The starting design was an antibody Fv, modelled with its VH and VL loops set against a loop and two helical stretches of chorismate mutase from Nocardiopsis listeri. Structures and outcomes alike were computed, each effect coming from a comparison of predicted interfaces rather than a measurement.

Target: MHDHRIPPRNDDHIARLRGRIDVLDAELADLLERRALVAAQVQRLKPVGYFAGRDAERERLLVERMAEHAPRLGADRLAAIMDSVISAGLDAAQQEAAR

Starting design: VH: EVQLQQSGPVLVKPGASVKISCKASGYDVDYYSMHWVRQSNGKSLEWIGRIRFDEGTTSYKHNFKDKASLTVDKSSSTAYMELHSLTSEDSAVYYCARSNLEYWGQGTTLTVSS VL: QAVVTQESALTTSPGETVTLTCRSSTGAVTTSNYANWVQEKPDHLFTGLIAGTSYRAPGVPARFSGSLIGDKAALTITGAQTEDEAIYFCALFISDHWVFGGGTKLTVL

Predicted starting complex, target first:
């Protein structure tokens, strides 16, 4: 028999934590958009063909600094995350310019 | 055109110190690091360290921390590497290379001989 | 102490595709190792080819490409040319330091 379920404490706690994550995800999306806009401005100032718009040394140093602020993720996970973020921003900027 | 012009070959005795220069031209040095690498016996490459022109901050391979000192002079767009307490095992060709190792200097031959 | 391993020598022919590999003793090579490829031609002429795993340096011909294949970094020359005969070094960023491989002598016959 299912008891007359008092919602398990865990279910209510999970829902509240997910709500906090939802707020963080909205803020993250805003930051990603703002970053992509600034990165597009940088790309318009750089010579075409310089490492396909990438600067590996700059990105490595950037990830190192980010890892100081995000130790749970760490440099290895942040390197992968930032590679995707930078690639997506460059792809978006290229598609916008092609129109 | 990017160019990295290094100082000439050096012959010194064991225990001496030497300062090798790398003059950069054709770009704004404030936006790049300079790496230092040596090639011993014409074969393997060893990374020594790097320095940022804008802030002068450095990073070294552990075995070079007490051997090498990296500095920059932004007004002359020149990076320097000072090598200390030289032994015959430090005889090599020393190179500077820009941030992403895309442009290299011509090399500086260091010979340490008694 | 991390060791970076490359083939000591490879032989190819003009027009062929050849792949050079770069392995780390500490584990699989990932984007966090920022794999770098450098060409040495006679008289100690060094030029960079690839940085950050896959990004070609300015002026490097499109036949050179960088990637990760399995646990290794790879440099692929698609349609090798006789002037590609050289020694190729990889470098991996490991534990806050750059570590070079021993170099691959590529012969183009």
């Amino acid at each position: 028999m299912h008891d007359h379920r008092i919602p398990p404490r865990n279910d209510d706690h999970i829902a509240r934590l997910r709500g906090r994550i939802d707020v963080l995800d909205a803020e993250l999306a805003d930051l990603l958009e703002r970053r992509a806009l600034v990165a597009a401005q940088v790309q318009r100032l750089k010579p075409v063909g310089y490492f396909a718009g990438r600067d590996a040394e700059r990105e490595r140093l950037l990830v190192e600094r980010m890892a100081e602020h995000a130790p749970r993720l760490g440099a290895d996970r942040l390197a992968a995350i930032m590679d995707s973020v930078i690639s997506a921003g460059l792809d978006a900027a290229q598609q916008e310019a092609a129109r | 055109e990017v160019q990295l012009q290094q100082s000439g070959p050096v012959l010194v005795k064991p225990g001496a110190s030497v300062k090798i220069s790398c003059k950069a031209s054709g770009y704004d040095v404030d936006y790049y690091s300079m790496h230092w690498v040596r090639q011993s016996n014409g074969k393997s490459l060893e990374w020594i360290g790097r320095i940022r022109f804008d802030e002068g901050t450095t990073s070294y391979k552990h075995n070079f921390k007490d051997k090498a000192s990296l500095t920059v002079d932004k007004s002359s767009s020149t990076a320097y590497m000072e090598l200390h307490s030289l032994t015959s095992e430090d005889s090599a060709v020393y190179y500077c290379a820009r941030s992403n190792l895309e442009y290299w200097g011509q090399g500086t031959t260091l010979t340490v001989s008694s | 102490q991390a060791v970076v391993t490359q083939e000591s020598a490879l032989t190819t022919s003009p027009g062929e595709t050849v792949t050079l590999t770069c392995r780390s003793s500490t584990g699989a090579v990932t984007t966090s190792n920022y794999a770098n490829w450098v060409q040495e031609k006679p008289d100690h002429l060094f030029t960079g080819l690839i940085a950050g795993t896959s990004y070609r340096a300015p002026g490097v011909p499109a036949r050179f490409s960088g990637s990760l294949i399995g646990d290794k970094a790879a440099l692929t020359i698609t349609g090798a040319q006789t002037e590609d005969e050289a020694i190729y070094f990889c470098a991996l960023f490991i534990s806050d330091h750059w570590v070079f491989g021993g170099g691959t002598k590529l012969t183009v016959l």

Numbering runs sequentially along each chain. Binder residues are labelled VH or VL, and unlabelled residues belong to the target. CDR-H3 and CDR-L2 gathered around Phe51 in the target's loop, VL Tyr34 and VL Phe93 lay against helical Arg60, and VL Ser32 reached Asp76 on the second helix. Each design was built on the best so far, the incumbent, and compared with it.

The first design combined VL Tyr55→Phe and VL Phe93→Trp. The tyrosine, in CDR-L2, had rested on Phe51 and Arg54 and hydrogen-bonded to Arg54 and Asp83, while the phenylalanine, in CDR-L3, had leaned on Arg60. Given this pair, the model expected improved binding, and both were carried forward. VL Phe55 kept the packing without the hydrogen bonds. VL Trp93 stayed on Arg60 and added a hydrogen bond to Glu64, something phenylalanine's ring cannot donate. VH Ser99 also gained one to Glu57. The indole may have helped, but neither substitution was tested alone.

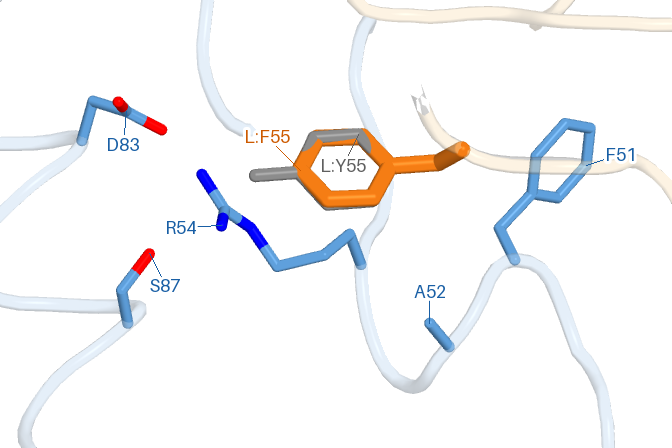
VL Tyr55→Phe near Phe51, Arg54 and Asp83, with the old side chain gray, the new one orange and target residues blue. Each close-up shows one of several predicted models, with close polar atoms joined by dashes; the description keeps to bonds found in a majority of the models.

Next came VL Tyr34→Arg, replacing a CDR-L1 ring that lay on Arg60, and VL Phe55→Tyr, restoring the hydroxyl beside Phe51 and Arg54. By prediction, the pair impaired binding. The antibody moved, with VL Arg34 meeting Glu68 and His69, and VL Tyr55 meeting Pro71 and Arg72. Repulsion from Arg60 may have encouraged the shift.

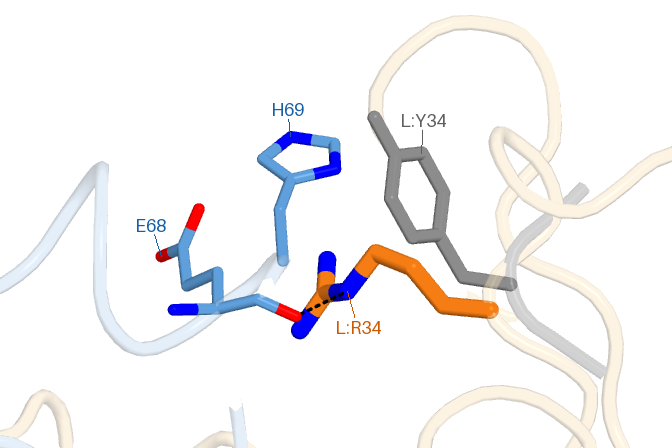
VL Tyr34→Arg near Glu68 and His69, with the old binder laid onto the new pose.

VL Tyr34→Phe removed the hydroxyl from the ring on Arg60, while VL Gly52→Ala added a methyl where CDR-L2 grazed Ala56. This variant was predicted to associate far less readily than the incumbent, and no reliable pose emerged. Glycine may allow a close approach or backbone shape that alanine cannot.

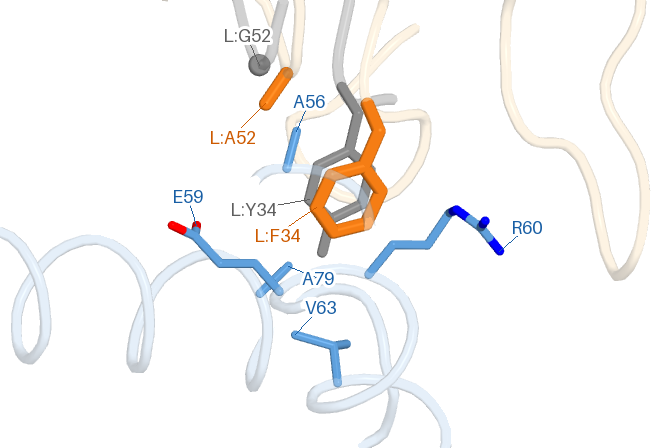
VL Tyr34→Phe and VL Gly52→Ala with Ala56, Glu59 and Arg60.

VL Tyr34→Phe was then paired with VH Asn100→Gly. That CDR-H3 asparagine had packed against Phe51 and hydrogen-bonded to Asp55 and the Glu57 backbone. The model expected greatly diminished binding and could not place the antibody with confidence. Glycine has no side chain to supply those bonds, a plausible contribution to the loss.

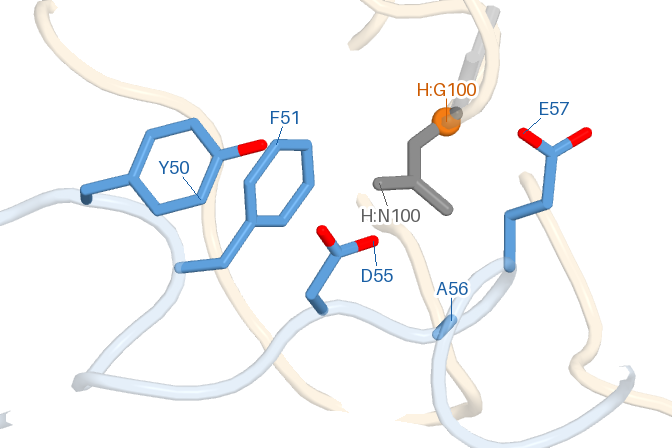
VH Asn100→Gly, laid onto the earlier pose, with Phe51, Asp55 and Glu57.

VL Ser32→Tyr enlarged a CDR-L1 residue that had touched and hydrogen-bonded to Asp76. The substitution probably improved binding, according to the model, and this design became the incumbent. The ring spanned both helices, contacting Val63, Glu64, Ala75, Asp76 and Ala79, and hydrogen-bonded to Glu64. VL Thr31 now rested on Ala79, Ala80 and Asp83, although VH Ser99 lost its bond to Glu57. Tyrosine seemingly covered a largely nonpolar patch too broad for serine.

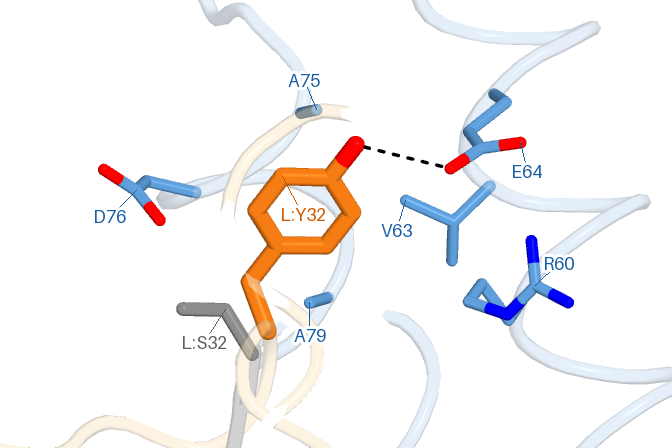
VL Ser32→Tyr among Val63, Glu64, Ala75, Asp76 and Ala79.

VH Arg52→Met neutralized a CDR-H2 residue that only brushed Leu61, and VL Tyr34→Asn shortened the side chain now covering Glu59 and Arg60. Predicted association fell far below the incumbent's, with no dependable pose. Losing the ring's broad packing was a possible cause, though the two effects could not be separated.

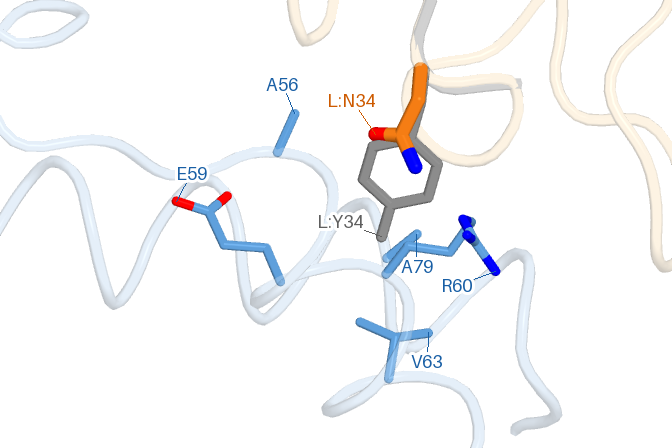
VL Tyr34→Asn, laid onto the earlier pose, near Glu59 and Arg60.

VH Ser99→Val in CDR-H3 and VL Arg56→Trp in CDR-L2 altered residues in faint contact with Glu57 and Phe51, respectively. Given these substitutions, the model expected much weaker binding and offered no trustworthy complex. Such marginal contacts did not explain the result.

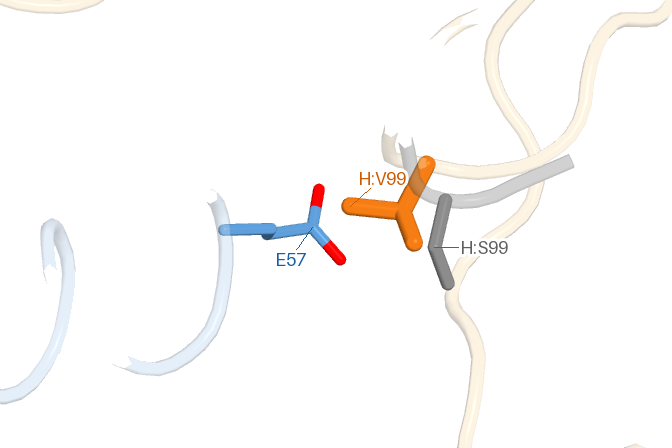
VH Ser99→Val, laid onto the earlier pose, beside Glu57.

VL Trp93→Glu put an acid in place of the indole that lay on Arg60 and bonded to Glu64. It was predicted to impair binding severely, leaving the pose uncertain. Glutamate might have paired with Arg60, but it gave up the flat packing surface and presumably placed negative charge near Glu64.

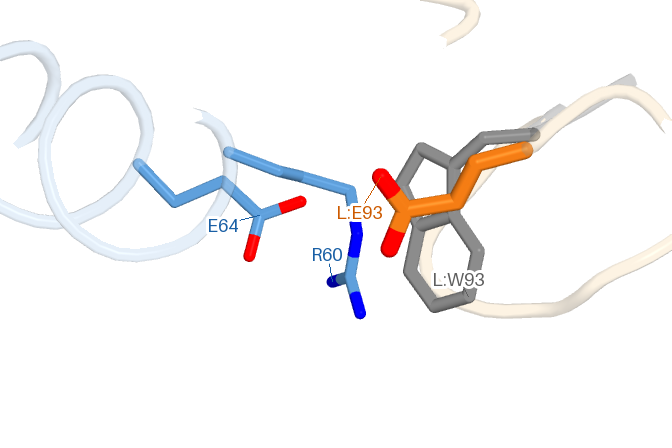
VL Trp93→Glu, laid onto the earlier pose, with Arg60 and Glu64.

VH Asn100→Gln lengthened the amide on Phe51, which by now bonded to Tyr50 as well as Asp55 and the Glu57 backbone. It came with VL Tyr34→Phe, over Glu59 and Arg60. The variant was predicted to associate less readily than the incumbent. VL Phe34 packed on Ala56, Glu59 and Arg60, so this ring could sit in a complex without its hydroxyl. VH Gln100 touched Phe51, Asp55 and Ala56, but hydrogen-bonded only to the Ala56 backbone. The extra methylene may have pushed the amide out of register.

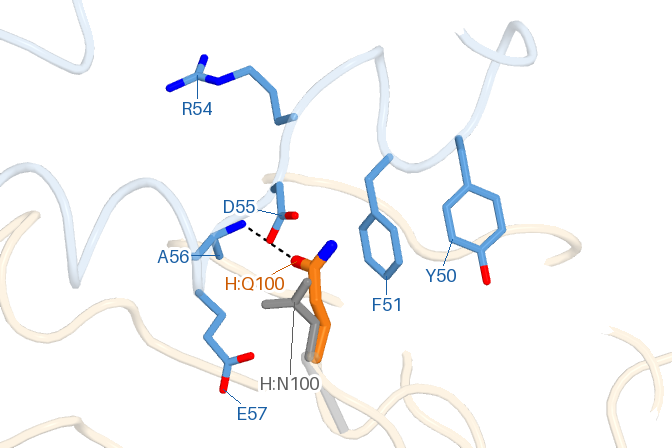
VH Asn100→Gln with Tyr50, Phe51, Asp55, Ala56 and Glu57.

VH Asn100→Glu placed a charge in that hydrogen-bond network, while VL Ala57→His enlarged a CDR-L2 contact with Phe51. The model expected sharply diminished binding and found no convincing placement. Glutamate could have been repelled by Asp55 and Glu57, and histidine could have crowded Phe51.

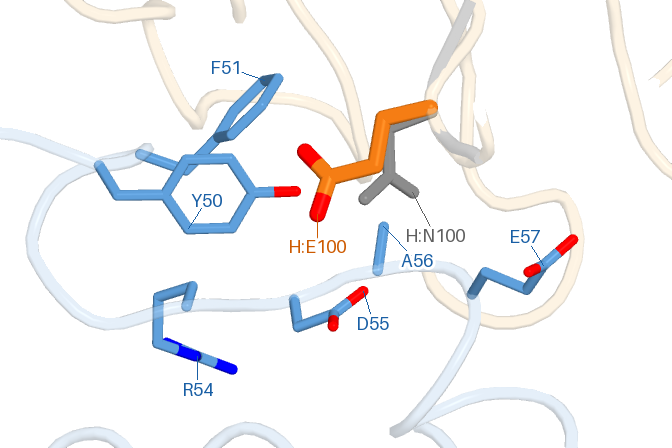
VH Asn100→Glu, laid onto the earlier pose, near Phe51, Asp55 and Glu57.

VH Ser33→Trp replaced a small CDR-H1 residue hydrogen-bonded to Glu57. In the prediction, it impaired binding greatly. Yet the tryptophan still bonded to Glu57 and packed against it and Leu61, while VH Arg50 gained a salt bridge to Glu57 and VH Asn100 a bond to the Ala56 backbone. The contacts did not account for the loss, a reminder that adding interactions need not improve a design.

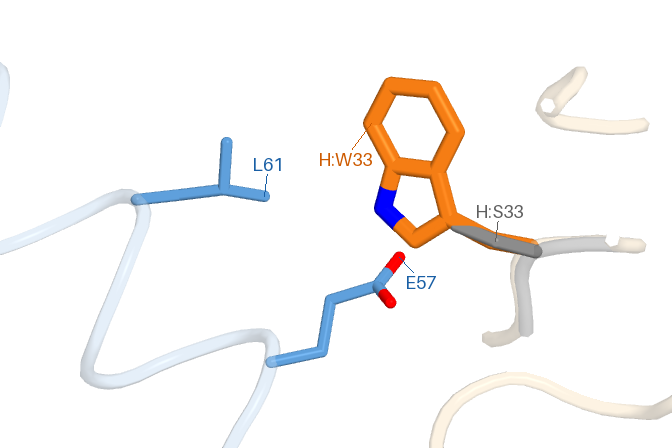
VH Ser33→Trp with Glu57 and Leu61.

VH Asn100→Met removed the amide serving Tyr50, Asp55 and Glu57, and VL Thr31→Lys changed the CDR-L1 residue on Ala79, Ala80 and Asp83. This variant was expected to associate far less readily, and its pose was unresolved. Methionine could not replace the amide's bonds, and lysine may have fitted poorly against the alanines despite the nearby acid.

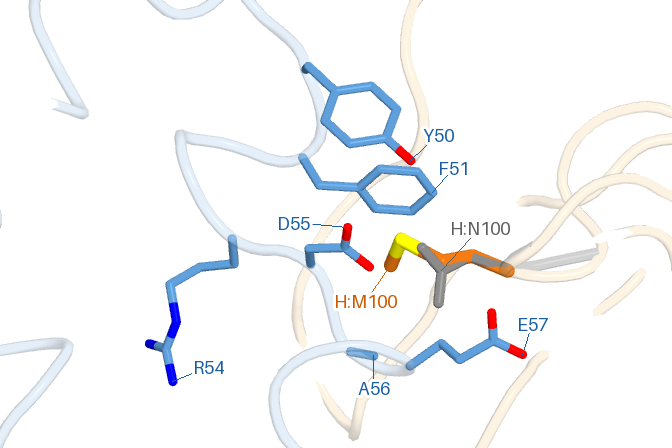
VH Asn100→Met, laid onto the earlier pose, with Tyr50, Phe51, Asp55 and Glu57.

VH Asn100→Tyr, made alone, set a ring where the amide had met Phe51 and its polar neighbours. Given this substitution, the model expected much poorer binding, with no credible pose. Here the loss belonged to this position, which apparently needed asparagine's compact shape and bonding geometry.

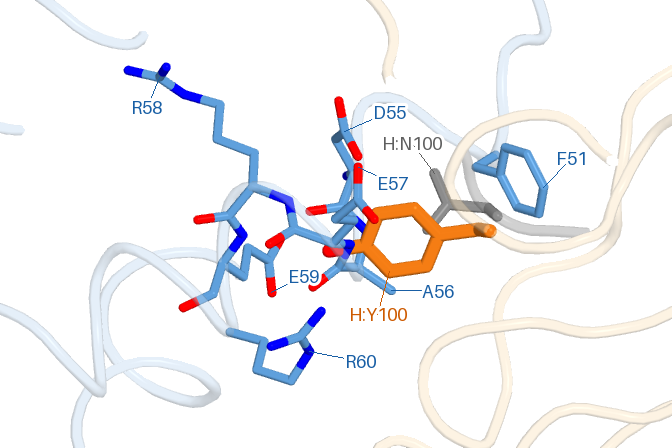
VH Asn100→Tyr, laid onto the earlier pose, near Phe51, Asp55 and Glu57.

VL Tyr32→Asp and VL Phe55→Met exchanged two rings, one bridging the helices and the other lying on Phe51, Arg54 and Ala56. Together they were predicted to weaken binding drastically, and the antibody had no assured position. Aspartate would bring negative charge between Glu64 and Asp76, while flexible methionine might cover Phe51 less well.

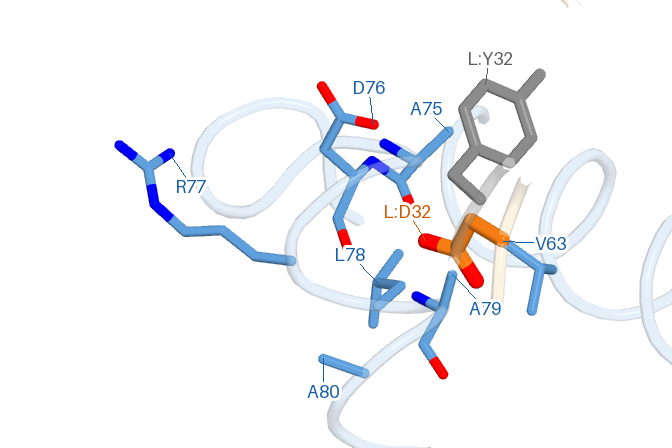
VL Tyr32→Asp, laid onto the earlier pose, near Val63, Ala75, Asp76 and Ala79.

VL Phe55→His, on its own, made the ring beside Phe51, Arg54 and Ala56 smaller and more polar. The variant was predicted to associate less readily than the incumbent. Histidine contacted Tyr50, Phe51 and Asp83, bonding to the last, but left Arg54 and Ala56. VH Tyr31 gained contact with Lys46 and VH Arg50 a salt bridge to Glu57, while VH Tyr32 and VH Asn100 lost interactions with Tyr50, and VH His35 its bond to Glu57. The new polar contacts apparently did not repay those surrendered.

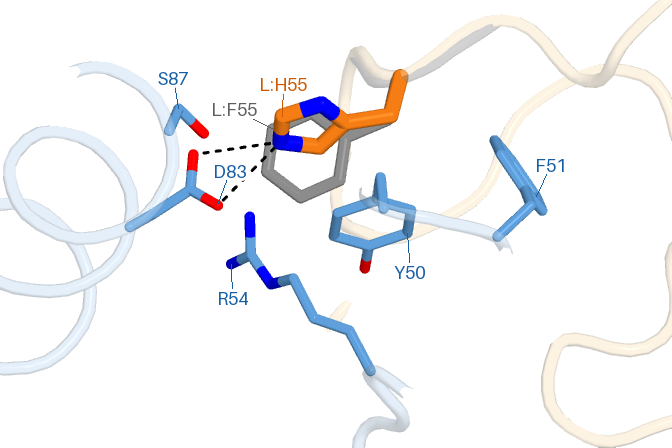
VL Phe55→His with Tyr50, Phe51, Arg54 and Asp83, the old binder laid onto the new pose.

VL Gly52→Arg and VL Arg56→Lys changed CDR-L2 residues that skimmed Ala56 and Phe51, respectively. The model expected greatly diminished binding and settled on no firm pose. As with alanine earlier, there may have been no room for a side chain at VL position 52.

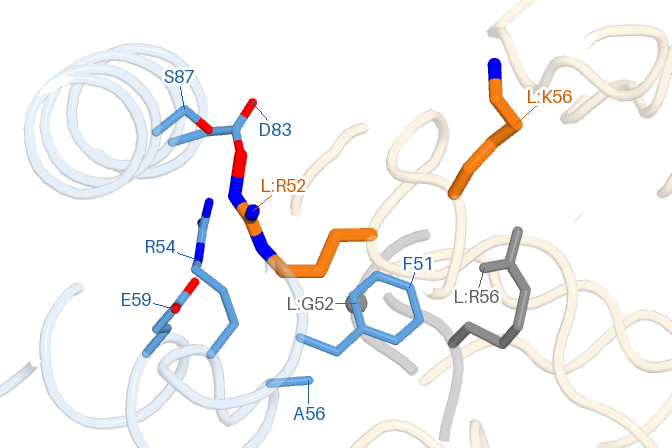
VL Gly52→Arg and VL Arg56→Lys near Phe51, Arg54 and Ala56.

VL Arg56→Lys was next combined with VH Arg52→Lys, preserving positive charge at two positions in light contact with Phe51 and Leu61, respectively. The pair probably improved binding, in the model's estimate, and both were kept. VH Lys52 still just reached Leu61, and VL Lys56 brushed Phe51 and Ala52, too little change to explain the gain. The result did point to VL Gly52→Arg as the likelier liability in the preceding design.

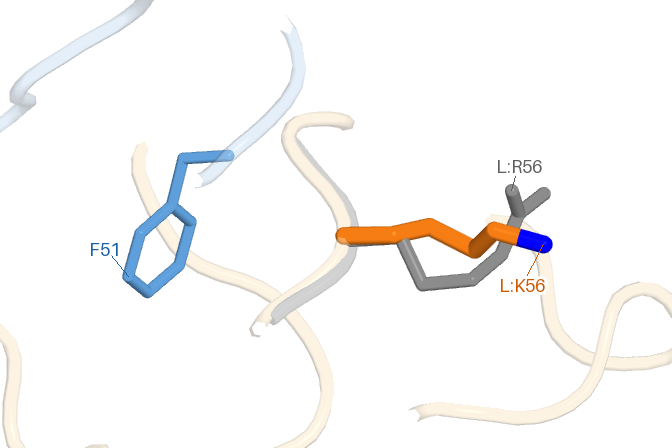
VL Arg56→Lys beside Phe51.

VL His97→Tyr altered a CDR-L3 residue with no persistent target contact. This variant was predicted to associate about as readily as the incumbent, which stayed in place. The tyrosine likewise found no steady partner, consistent with the unchanged outcome, although VL Asp96 came near the similarly charged Glu64.

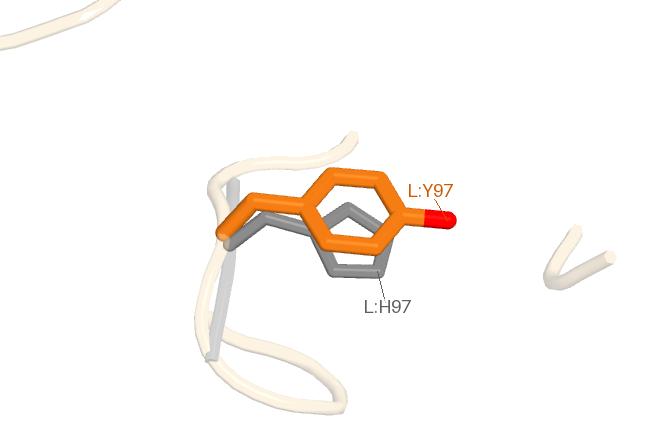
VL His97→Tyr, with no target residue close enough to be drawn.

The best design therefore carried VH Arg52→Lys together with VL Ser32→Tyr, VL Tyr55→Phe, VL Arg56→Lys and VL Phe93→Trp. Its interface was modelled with confidence, and its predicted binding was far better than the starting design's.

Final design: VH: EVQLQQSGPVLVKPGASVKISCKASGYDVDYYSMHWVRQSNGKSLEWIGRIKFDEGTTSYKHNFKDKASLTVDKSSSTAYMELHSLTSEDSAVYYCARSNLEYWGQGTTLTVSS VL: QAVVTQESALTTSPGETVTLTCRSSTGAVTTYNYANWVQEKPDHLFTGLIAGTSFKAPGVPARFSGSLIGDKAALTITGAQTEDEAIYFCALWISDHWVFGGGTKLTVL

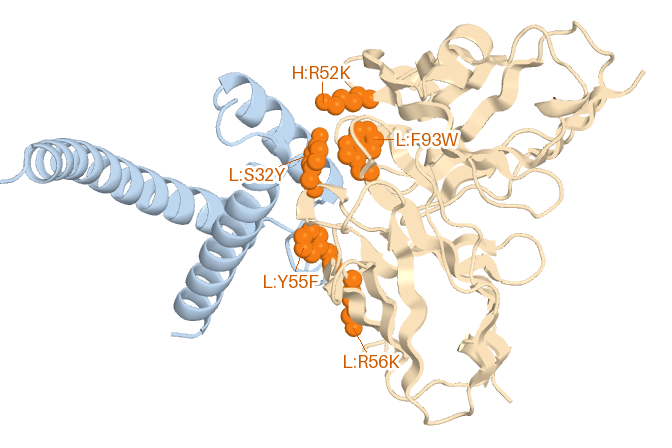
The final complex, with the target pale blue, the binder pale orange and side chains differing from the start as orange spheres.

For this target, the predictions favored aromatic packing combined with well-placed, uncharged hydrogen-bonding groups. Tyrosine at VL 32, the one gain traced to a single substitution, bridged the helices and bonded to Glu64, with VL Thr30 and VL Thr31 along the second helix. Arg60 was best covered by tyrosine at VL 34 and tryptophan at VL 93, the latter also bonding to Glu64. Phe51 suited nonpolar neighbours, namely VL Phe55, VL Ala51, VL Ala57 and VL Pro58. Asp55 and the Glu57 backbone called for asparagine at VH 100, while VH Ser33 and VH His35 supplied further bonds to Glu57.

The predictions argued against an acid at VL 93, bulk at VH 33, histidine at VL 55 and tyrosine at VH 100. With less certainty, because the substitutions came in pairs, they also disfavored the other replacements of VH Asn100, an acid at VL 32, a side chain at VL 52 and any change to VL Tyr34.